Scientist: The target is a carrier domain-containing protein from Nocardia.

Target sequence: MPHAPHRPGPRPIMITATAIADLITGLDIDLDPATLAPDLPLDQQGLDSMDITTLLIAVEKTFAVKIPTTDADETLTLNQLADHINSVHR

Starting nanobody, numbered sequentially along its chain: EVQLLESGGGEVQPGGSLRLSCAASGFTFSDYAMSWYRQAPGKQREWVSVIRADGTTYYAESVKGRFTISRDNAKNTLYLQMSSLRAEDTAVYYCAKSKSPYYPGFNDYWGQGTLVTVKP

Modelled complex:
Amino acid sequence: MPHAPHRPGPRPIMITATAIADLITGLDIDLDPATLAPDLPLDQQGLDSMDITTLLIAVEKTFAVKIPTTDADETLTLNQLADHINSVHR
Amino acid sequence: EVQLLESGGGEVQPGGSLRLSCAASGFTFSDYAMSWYRQAPGKQREWVSVIRADGTTYYAESVKGRFTISRDNAKNTLYLQMSSLRAEDTAVYYCAKSKSPYYPGFNDYWGQGTLVTVKP
């Protein structure tokens, strides 16, 4: 993890595709998050448009971020979500 | 008793517009996410759009850029403005109340539906 040496308090934690996928276990989505490939579009892995929206809402709430509408389409991957979260928190 | 009553459906030409309304009563309307769903003949019901209690909106990919969900909490009314209508938009449209202030789904109440027909 990169350091923020001038900041007091705990080190920043980089958010992973796995951490995002694990949010699914608390949502009304009938899918095992361990089956998700982090670099494939979510809509090719058994998530429909509502499932993807539900996951996006959970990401925004959990990580205190906003996902712009232009970045939130059906081709979205877990890696892209993780990259966005980590770029906002830097 | 919670009630949801949709209106505004009808026949329209391709490329046309319609505005659907859903009158809500029997609950604190402003506390919950509200969604539109639709069901074409012989198909499963599909989610169209959600508006969160805080007003944030989300859309199914098939309707992005053509449909706008909105709510008027003073009138306890949910809206769907539909434009650039296509034949595949023909369906019965349903208003749904979520148990959640955030998520689509978790729906505990549904309206009876309003029919939208886009003529070929």

Colleague: All structures and binding effects here come from computation, not measurement.

Scientist: How would you describe the impact of F106H on binding?

Colleague: Positive, the predictions say. Phe106, in the binder's CDR3 loop, rests against target Asp28, and histidine keeps that contact. A polar ring probably suits the acidic neighbour better than a purely hydrocarbon one. F106H joins the baseline.

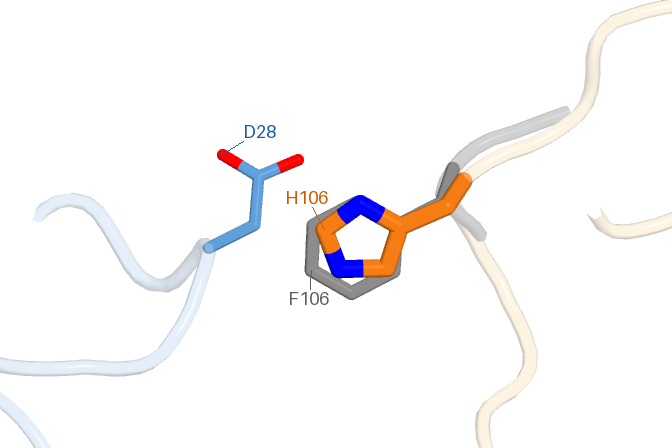
F106H is shown with the old side chain in gray, the new one in orange and target Asp28 in blue. Dashes in these pictures mark polar contacts in a single prediction; some don't hold up in repeat predictions, and the text doesn't count them.

Scientist: What does Y103L do to binding strength?

Colleague: Predicted strength falls sharply. Tyr103 in CDR3 covers a largely nonpolar target patch of Leu27, Thr54, Ile57 and Ala58. With leucine, no reliable bound arrangement emerges, suggesting that hydrophobicity alone cannot replace the broad ring.

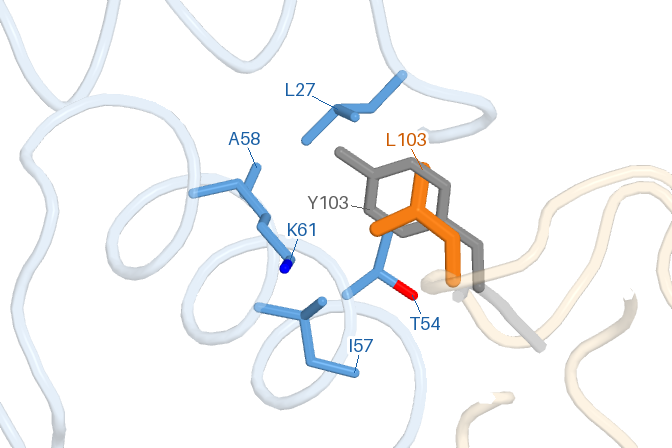
Y103L is shown with target Leu27, Thr54, Ile57, Ala58 and Lys61.

Scientist: Is Y103R enhancing, neutral or detrimental for affinity?

Colleague: Strongly detrimental, as modelled. The binder cannot be placed with confidence. Arginine has reach, but its charge and flexibility probably suit the patch around target Leu27 and Ile57 poorly.

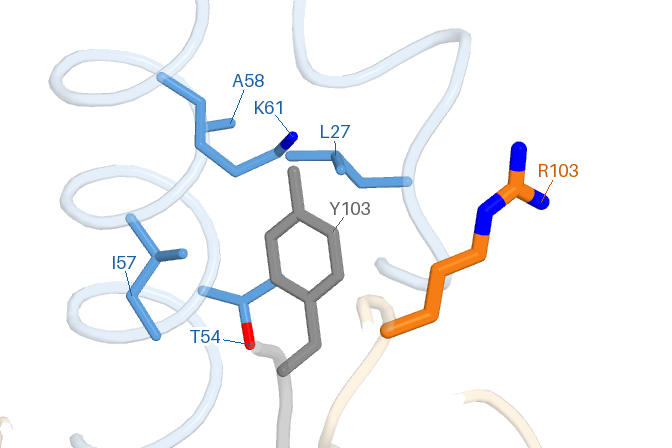
Y103R is overlaid on the earlier pose, near target Leu27, Thr54, Ile57 and Ala58.

Scientist: Suppose Y58V were present. Would this be a poorer binder?

Colleague: Yes, it is predicted to be much poorer. Tyr58 in CDR2 lies against target Thr53 and Ile57 and hydrogen-bonds to Glu60 on the same helix. Valine leaves the binding mode uncertain, plausibly because it lacks both the ring and the polar tip.

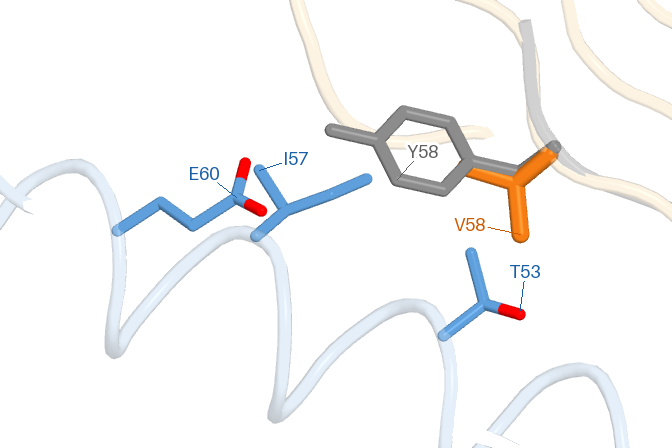
Y58V is overlaid on the earlier pose, near target Thr53, Ile57 and Glu60.

Scientist: How do you rate Y102T?

Colleague: Very harmful, according to the prediction. Tyr102 in CDR3 leans on target Lys61, whereas the threonine variant finds no convincing fit. Threonine may offer too little nonpolar surface to the target helix.

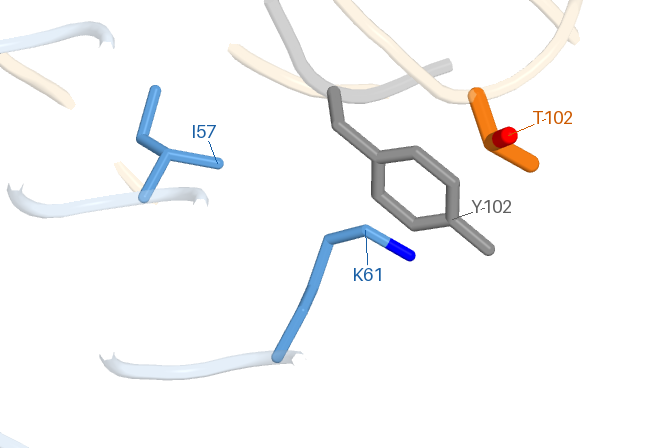
Y102T is overlaid on the earlier pose, near target Ile57 and Lys61.

Scientist: How would you describe the impact of Y103S?

Colleague: Strongly negative, as computed. The complex becomes uncertain. Serine keeps a hydroxyl, but is presumably far too short to cover the target surface that the binder's tyrosine occupies.

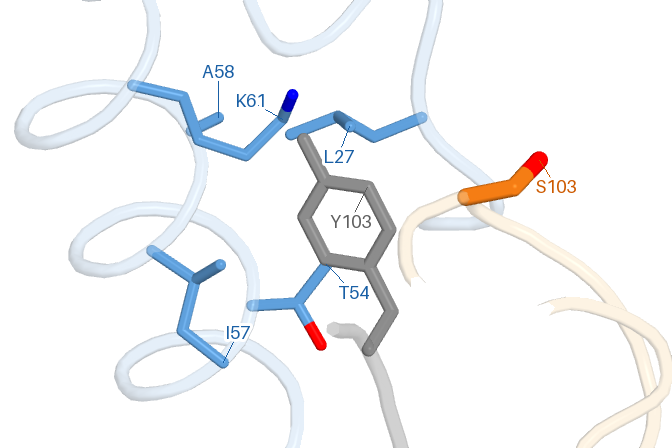
Y103S is overlaid on the earlier pose, near target Leu27, Thr54, Ile57 and Ala58.

Scientist: What happens to binding strength with T56V?

Colleague: It is predicted to increase. Neither threonine nor valine at this CDR2 position touches the target consistently, so the contacts don't explain the gain. The substitution trades a hydroxyl for a methyl with little change in shape. The baseline is now T56V/F106H.

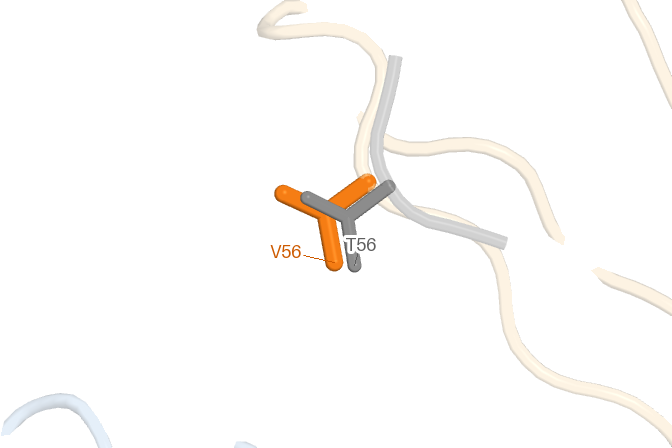
T56V is shown with no target residue close enough to draw.

Scientist: On that baseline, how would you classify Y103L?

Colleague: Strongly detrimental to predicted affinity again. Leucine does have a modelled position here, touching target Ile57 but losing Leu27, Thr54 and Ala58. That supports the idea that the flat ring spans a surface a shorter, branched side chain cannot.

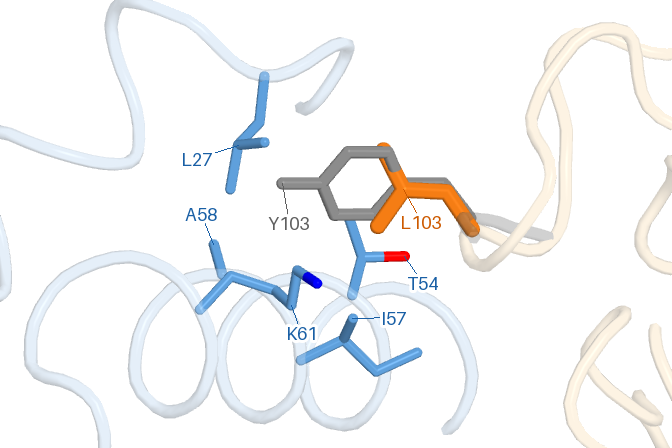
Y103L is shown beside target Leu27, Thr54, Ile57, Ala58 and Lys61.

Scientist: Would Y103F make a poorer binder?

Colleague: Yes, though the predicted loss is smaller than with leucine. Phenylalanine retains the contacts with target Leu27, Thr54, Ile57 and Ala58. Tyrosine's hydroxyl, the only difference, therefore seems to contribute, although the contacts don't show how.

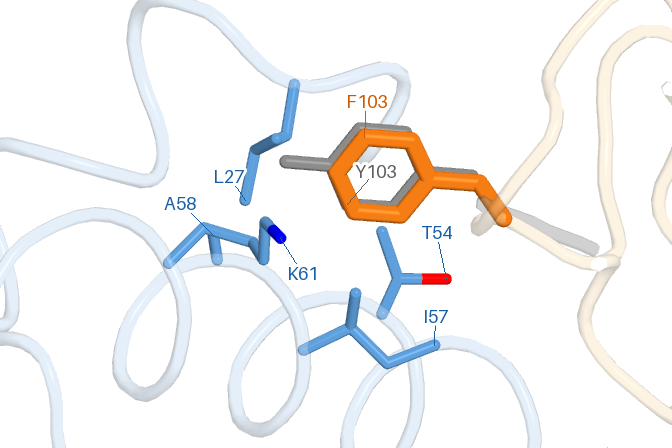
Y103F is shown with target Leu27, Thr54, Ile57, Ala58 and Lys61.

Scientist: Rate Y58R as a modification.

Colleague: Very harmful, in the model. Arginine keeps target Thr53, turns the Glu60 hydrogen bond into a salt bridge and hydrogen-bonds to the backbone of target Ile67. However, it gives up target Ile57, and binder Lys64 loses its hydrogen bond to the backbone of target Ala72. The new polar contacts apparently cannot make up for those losses, so tyrosine stays.

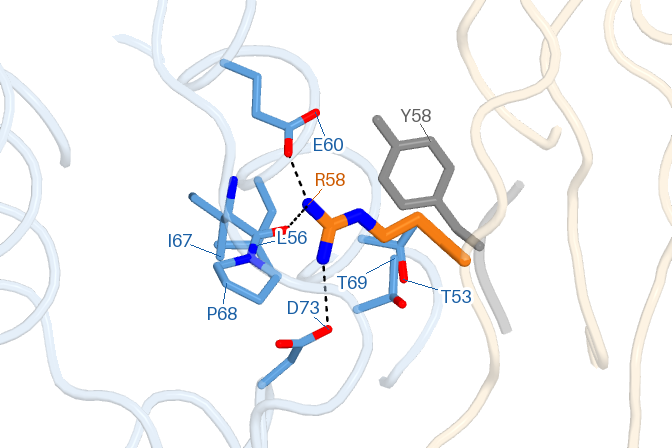
Y58R is shown with target residues including Thr53, Glu60 and Ile67.

Scientist: What is the impact of Y103S with T56V in place?

Colleague: Still strongly negative, by prediction. Once more there is no dependable docking, so the binder's Val56 does not appear to compensate for removing the ring from the target's nonpolar patch.

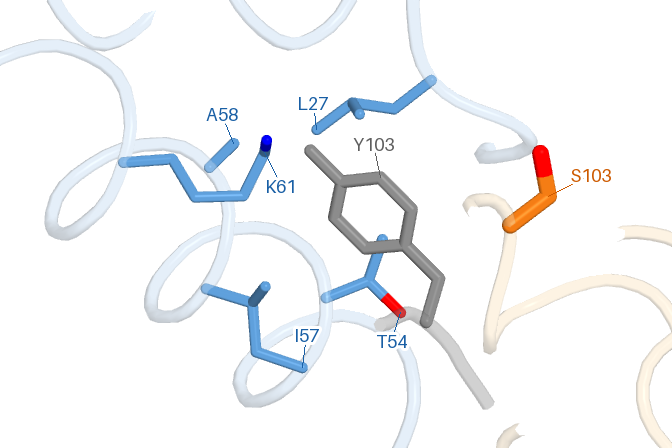
Y103S is laid onto the earlier pose, beside target Leu27, Thr54, Ile57 and Ala58.

Scientist: Identify the effect of P104T on binding strength.

Colleague: Computed strength drops steeply. Pro104 in CDR3 sits against target Met50, and the threonine variant has no well-defined placement. Proline supplies a nonpolar ring and restricts the backbone, so losing it may both weaken that contact and loosen the loop carrying binder Tyr103.

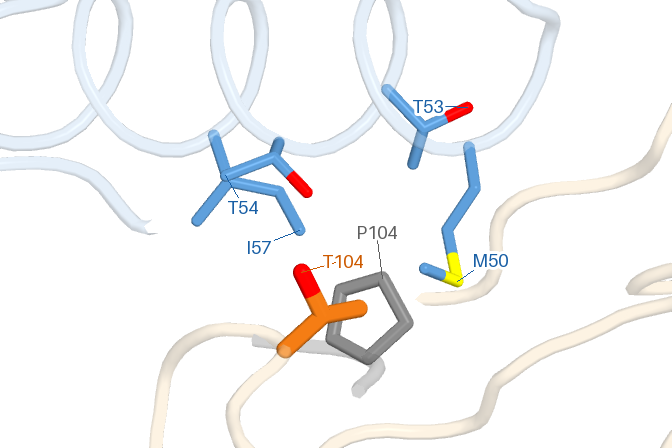
P104T is overlaid on the earlier pose, near target Met50, Thr53, Thr54 and Ile57.

Scientist: Classify Y102I: enhancing, neutral or detrimental?

Colleague: Enhancing, as modelled. The side chain changes partners, from target Lys61 to target Ile57, which binder Tyr58 and Tyr103 also touch. Threonine branches at the same carbon as isoleucine yet fares badly, so the gain probably reflects isoleucine's larger, wholly nonpolar side chain meeting a hydrophobic partner. The baseline becomes T56V/Y102I/F106H.

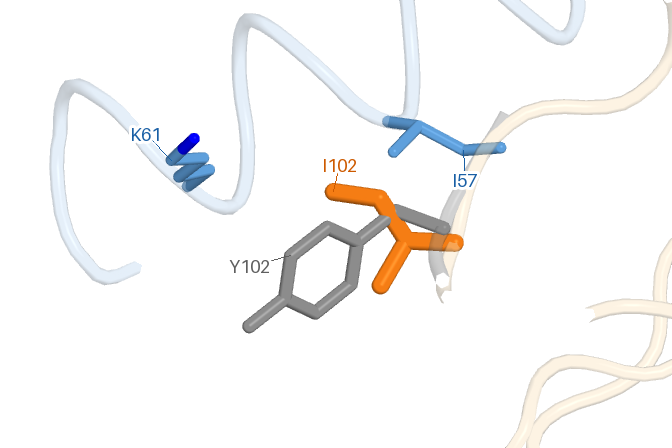
Y102I is shown with target Ile57 and Lys61.

Scientist: Suppose Y103L were added now. Would binding be poorer?

Colleague: Yes, it is expected to be far poorer. Leucine again holds only target Ile57 out of tyrosine's patch. A hydrogen bond that binder His106 makes to target Asp28 in this baseline also disappears, suggesting that the disturbance spreads along CDR3.

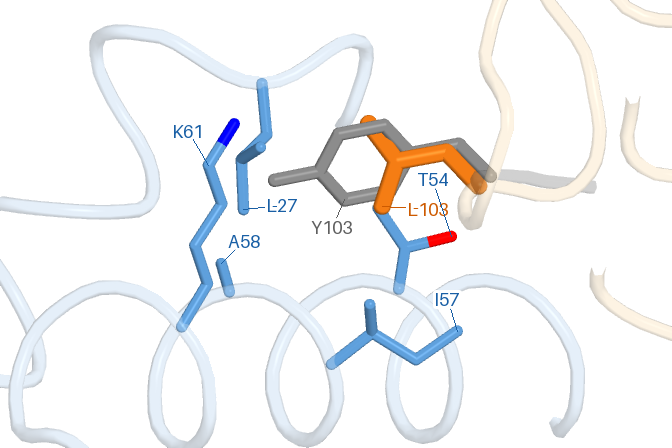
Y103L is shown among target Leu27, Thr54, Ile57, Ala58 and Lys61.

Scientist: How does Y103V rate?

Colleague: Very harmful, the computation indicates. No trustworthy complex emerges. Valine is nonpolar but smaller even than leucine, and probably cannot bridge target Leu27 and the helix around Ile57 as tyrosine does.

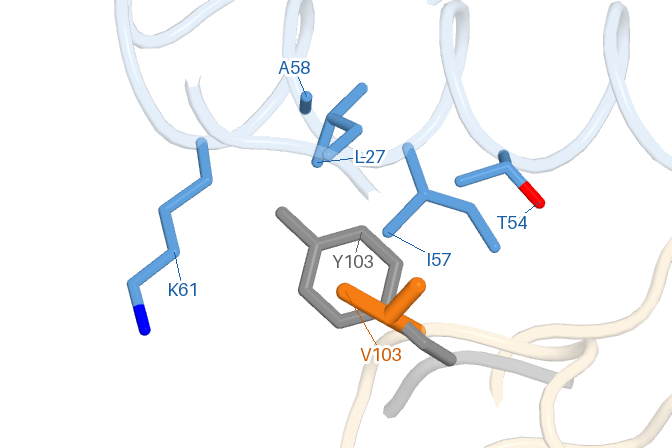
Y103V is shown with target Leu27, Thr54, Ile57, Ala58 and Lys61.

Scientist: How would you describe the impact of G105A?

Colleague: Strongly negative, in the prediction. Gly105 in CDR3 only grazes target Met50, and alanine makes no lasting contact. So small a contact change hardly explains the loss. The loop may need a backbone shape that glycine adopts more easily.

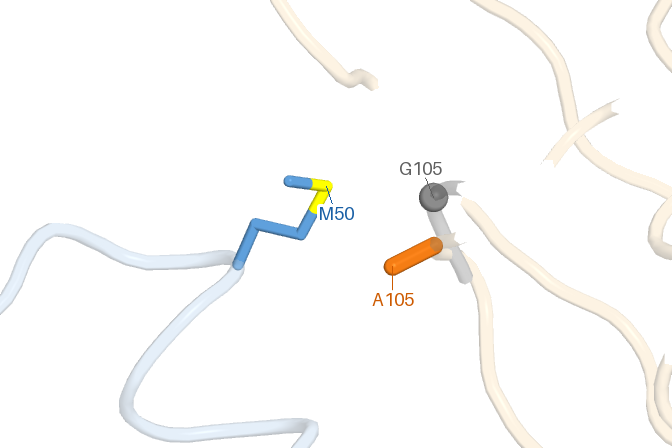
G105A is shown with target Met50.

Scientist: What does G105F do to binding strength?

Colleague: Predicted strength decreases greatly. A phenyl ring might seem a good partner for target Met50, which glycine merely brushes, but the binder's placement becomes unreliable. The loop may have no room for such bulk.

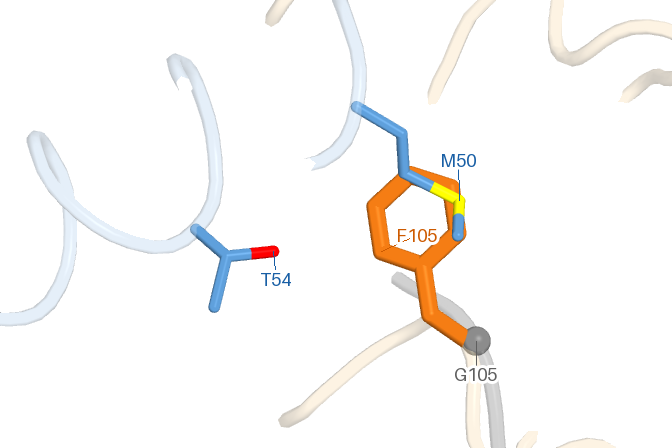
G105F is overlaid on the earlier pose, near target Met50 and Thr54.

Scientist: How would you classify the effect of R52S on affinity?

Colleague: Strongly detrimental, as computed. Arg52 in CDR2 forms a salt bridge with target Glu60 in the starting design, but only skims target Ile57 and Glu60 in this baseline. Even so, serine leaves no credible bound arrangement. Those faint contacts don't account for that, though longer-range attraction to the glutamate might.

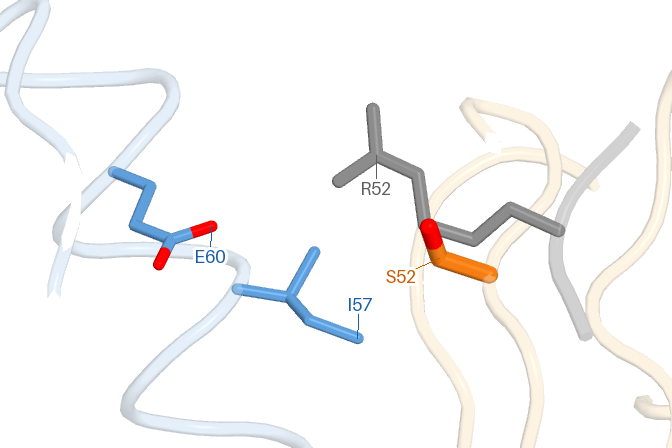
R52S is shown with target Ile57 and Glu60.

Scientist: Would G105S make this a poorer binder?

Colleague: Yes, a much poorer one, by prediction. Serine exchanges glycine's light touch on target Met50 for contact with target Asp28. Since small, bulky and polar replacements all fare badly, glycine's backbone freedom or lack of a side chain is probably what matters.

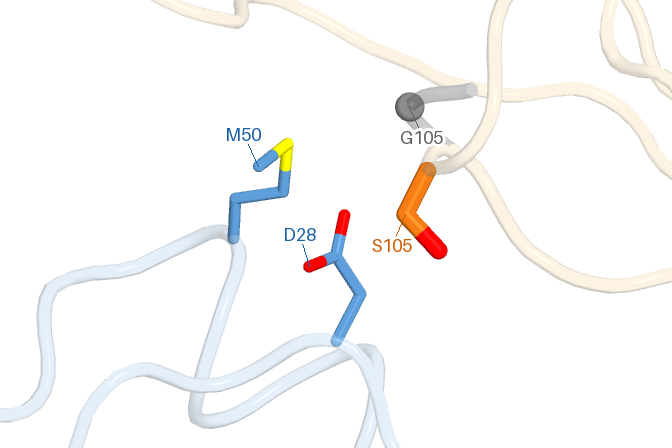
G105S is shown with target Asp28 and Met50.

Scientist: Which design ranks best overall?

Colleague: T56V/Y102I/F106H, which is predicted to bind far better than the start. Its interface is modelled with moderate confidence.

Its sequence is: EVQLLESGGGEVQPGGSLRLSCAASGFTFSDYAMSWYRQAPGKQREWVSVIRADGVTYYAESVKGRFTISRDNAKNTLYLQMSSLRAEDTAVYYCAKSKSPIYPGHNDYWGQGTLVTVKP

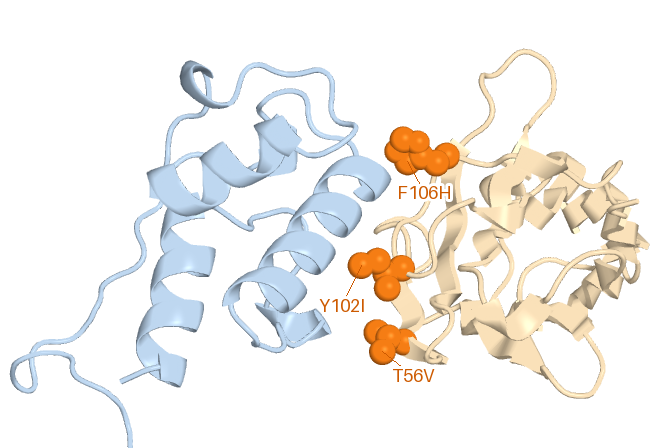
The final complex shows the target in pale blue and the binder in pale orange, with the T56V/Y102I/F106H side chains as orange spheres.

Scientist: What does this target want from a binder?

Colleague: The predictions favor nonpolar cover along the target helix from Met50 to Ala58, with polar partners around it. On the binder, that means tyrosines at 58 and 103 and isoleucine at 102, all meeting target Ile57, while Pro104 and framework Tyr37 and Trp47 gather around target Met50. Hydrogen bonds link binder His106 to target Asp28 and binder Tyr58 to target Glu60, and framework Glu61 and Lys64 engage target Ser49 and Ala72, respectively.

They also favor binder Arg52, Val56 and Gly105, despite little or no direct contact. They disfavor replacing either central tyrosine, even with phenylalanine at 103 or a salt-bridging arginine at 58, as well as threonine at 102 or 104, serine at 52 and adding a side chain at 105.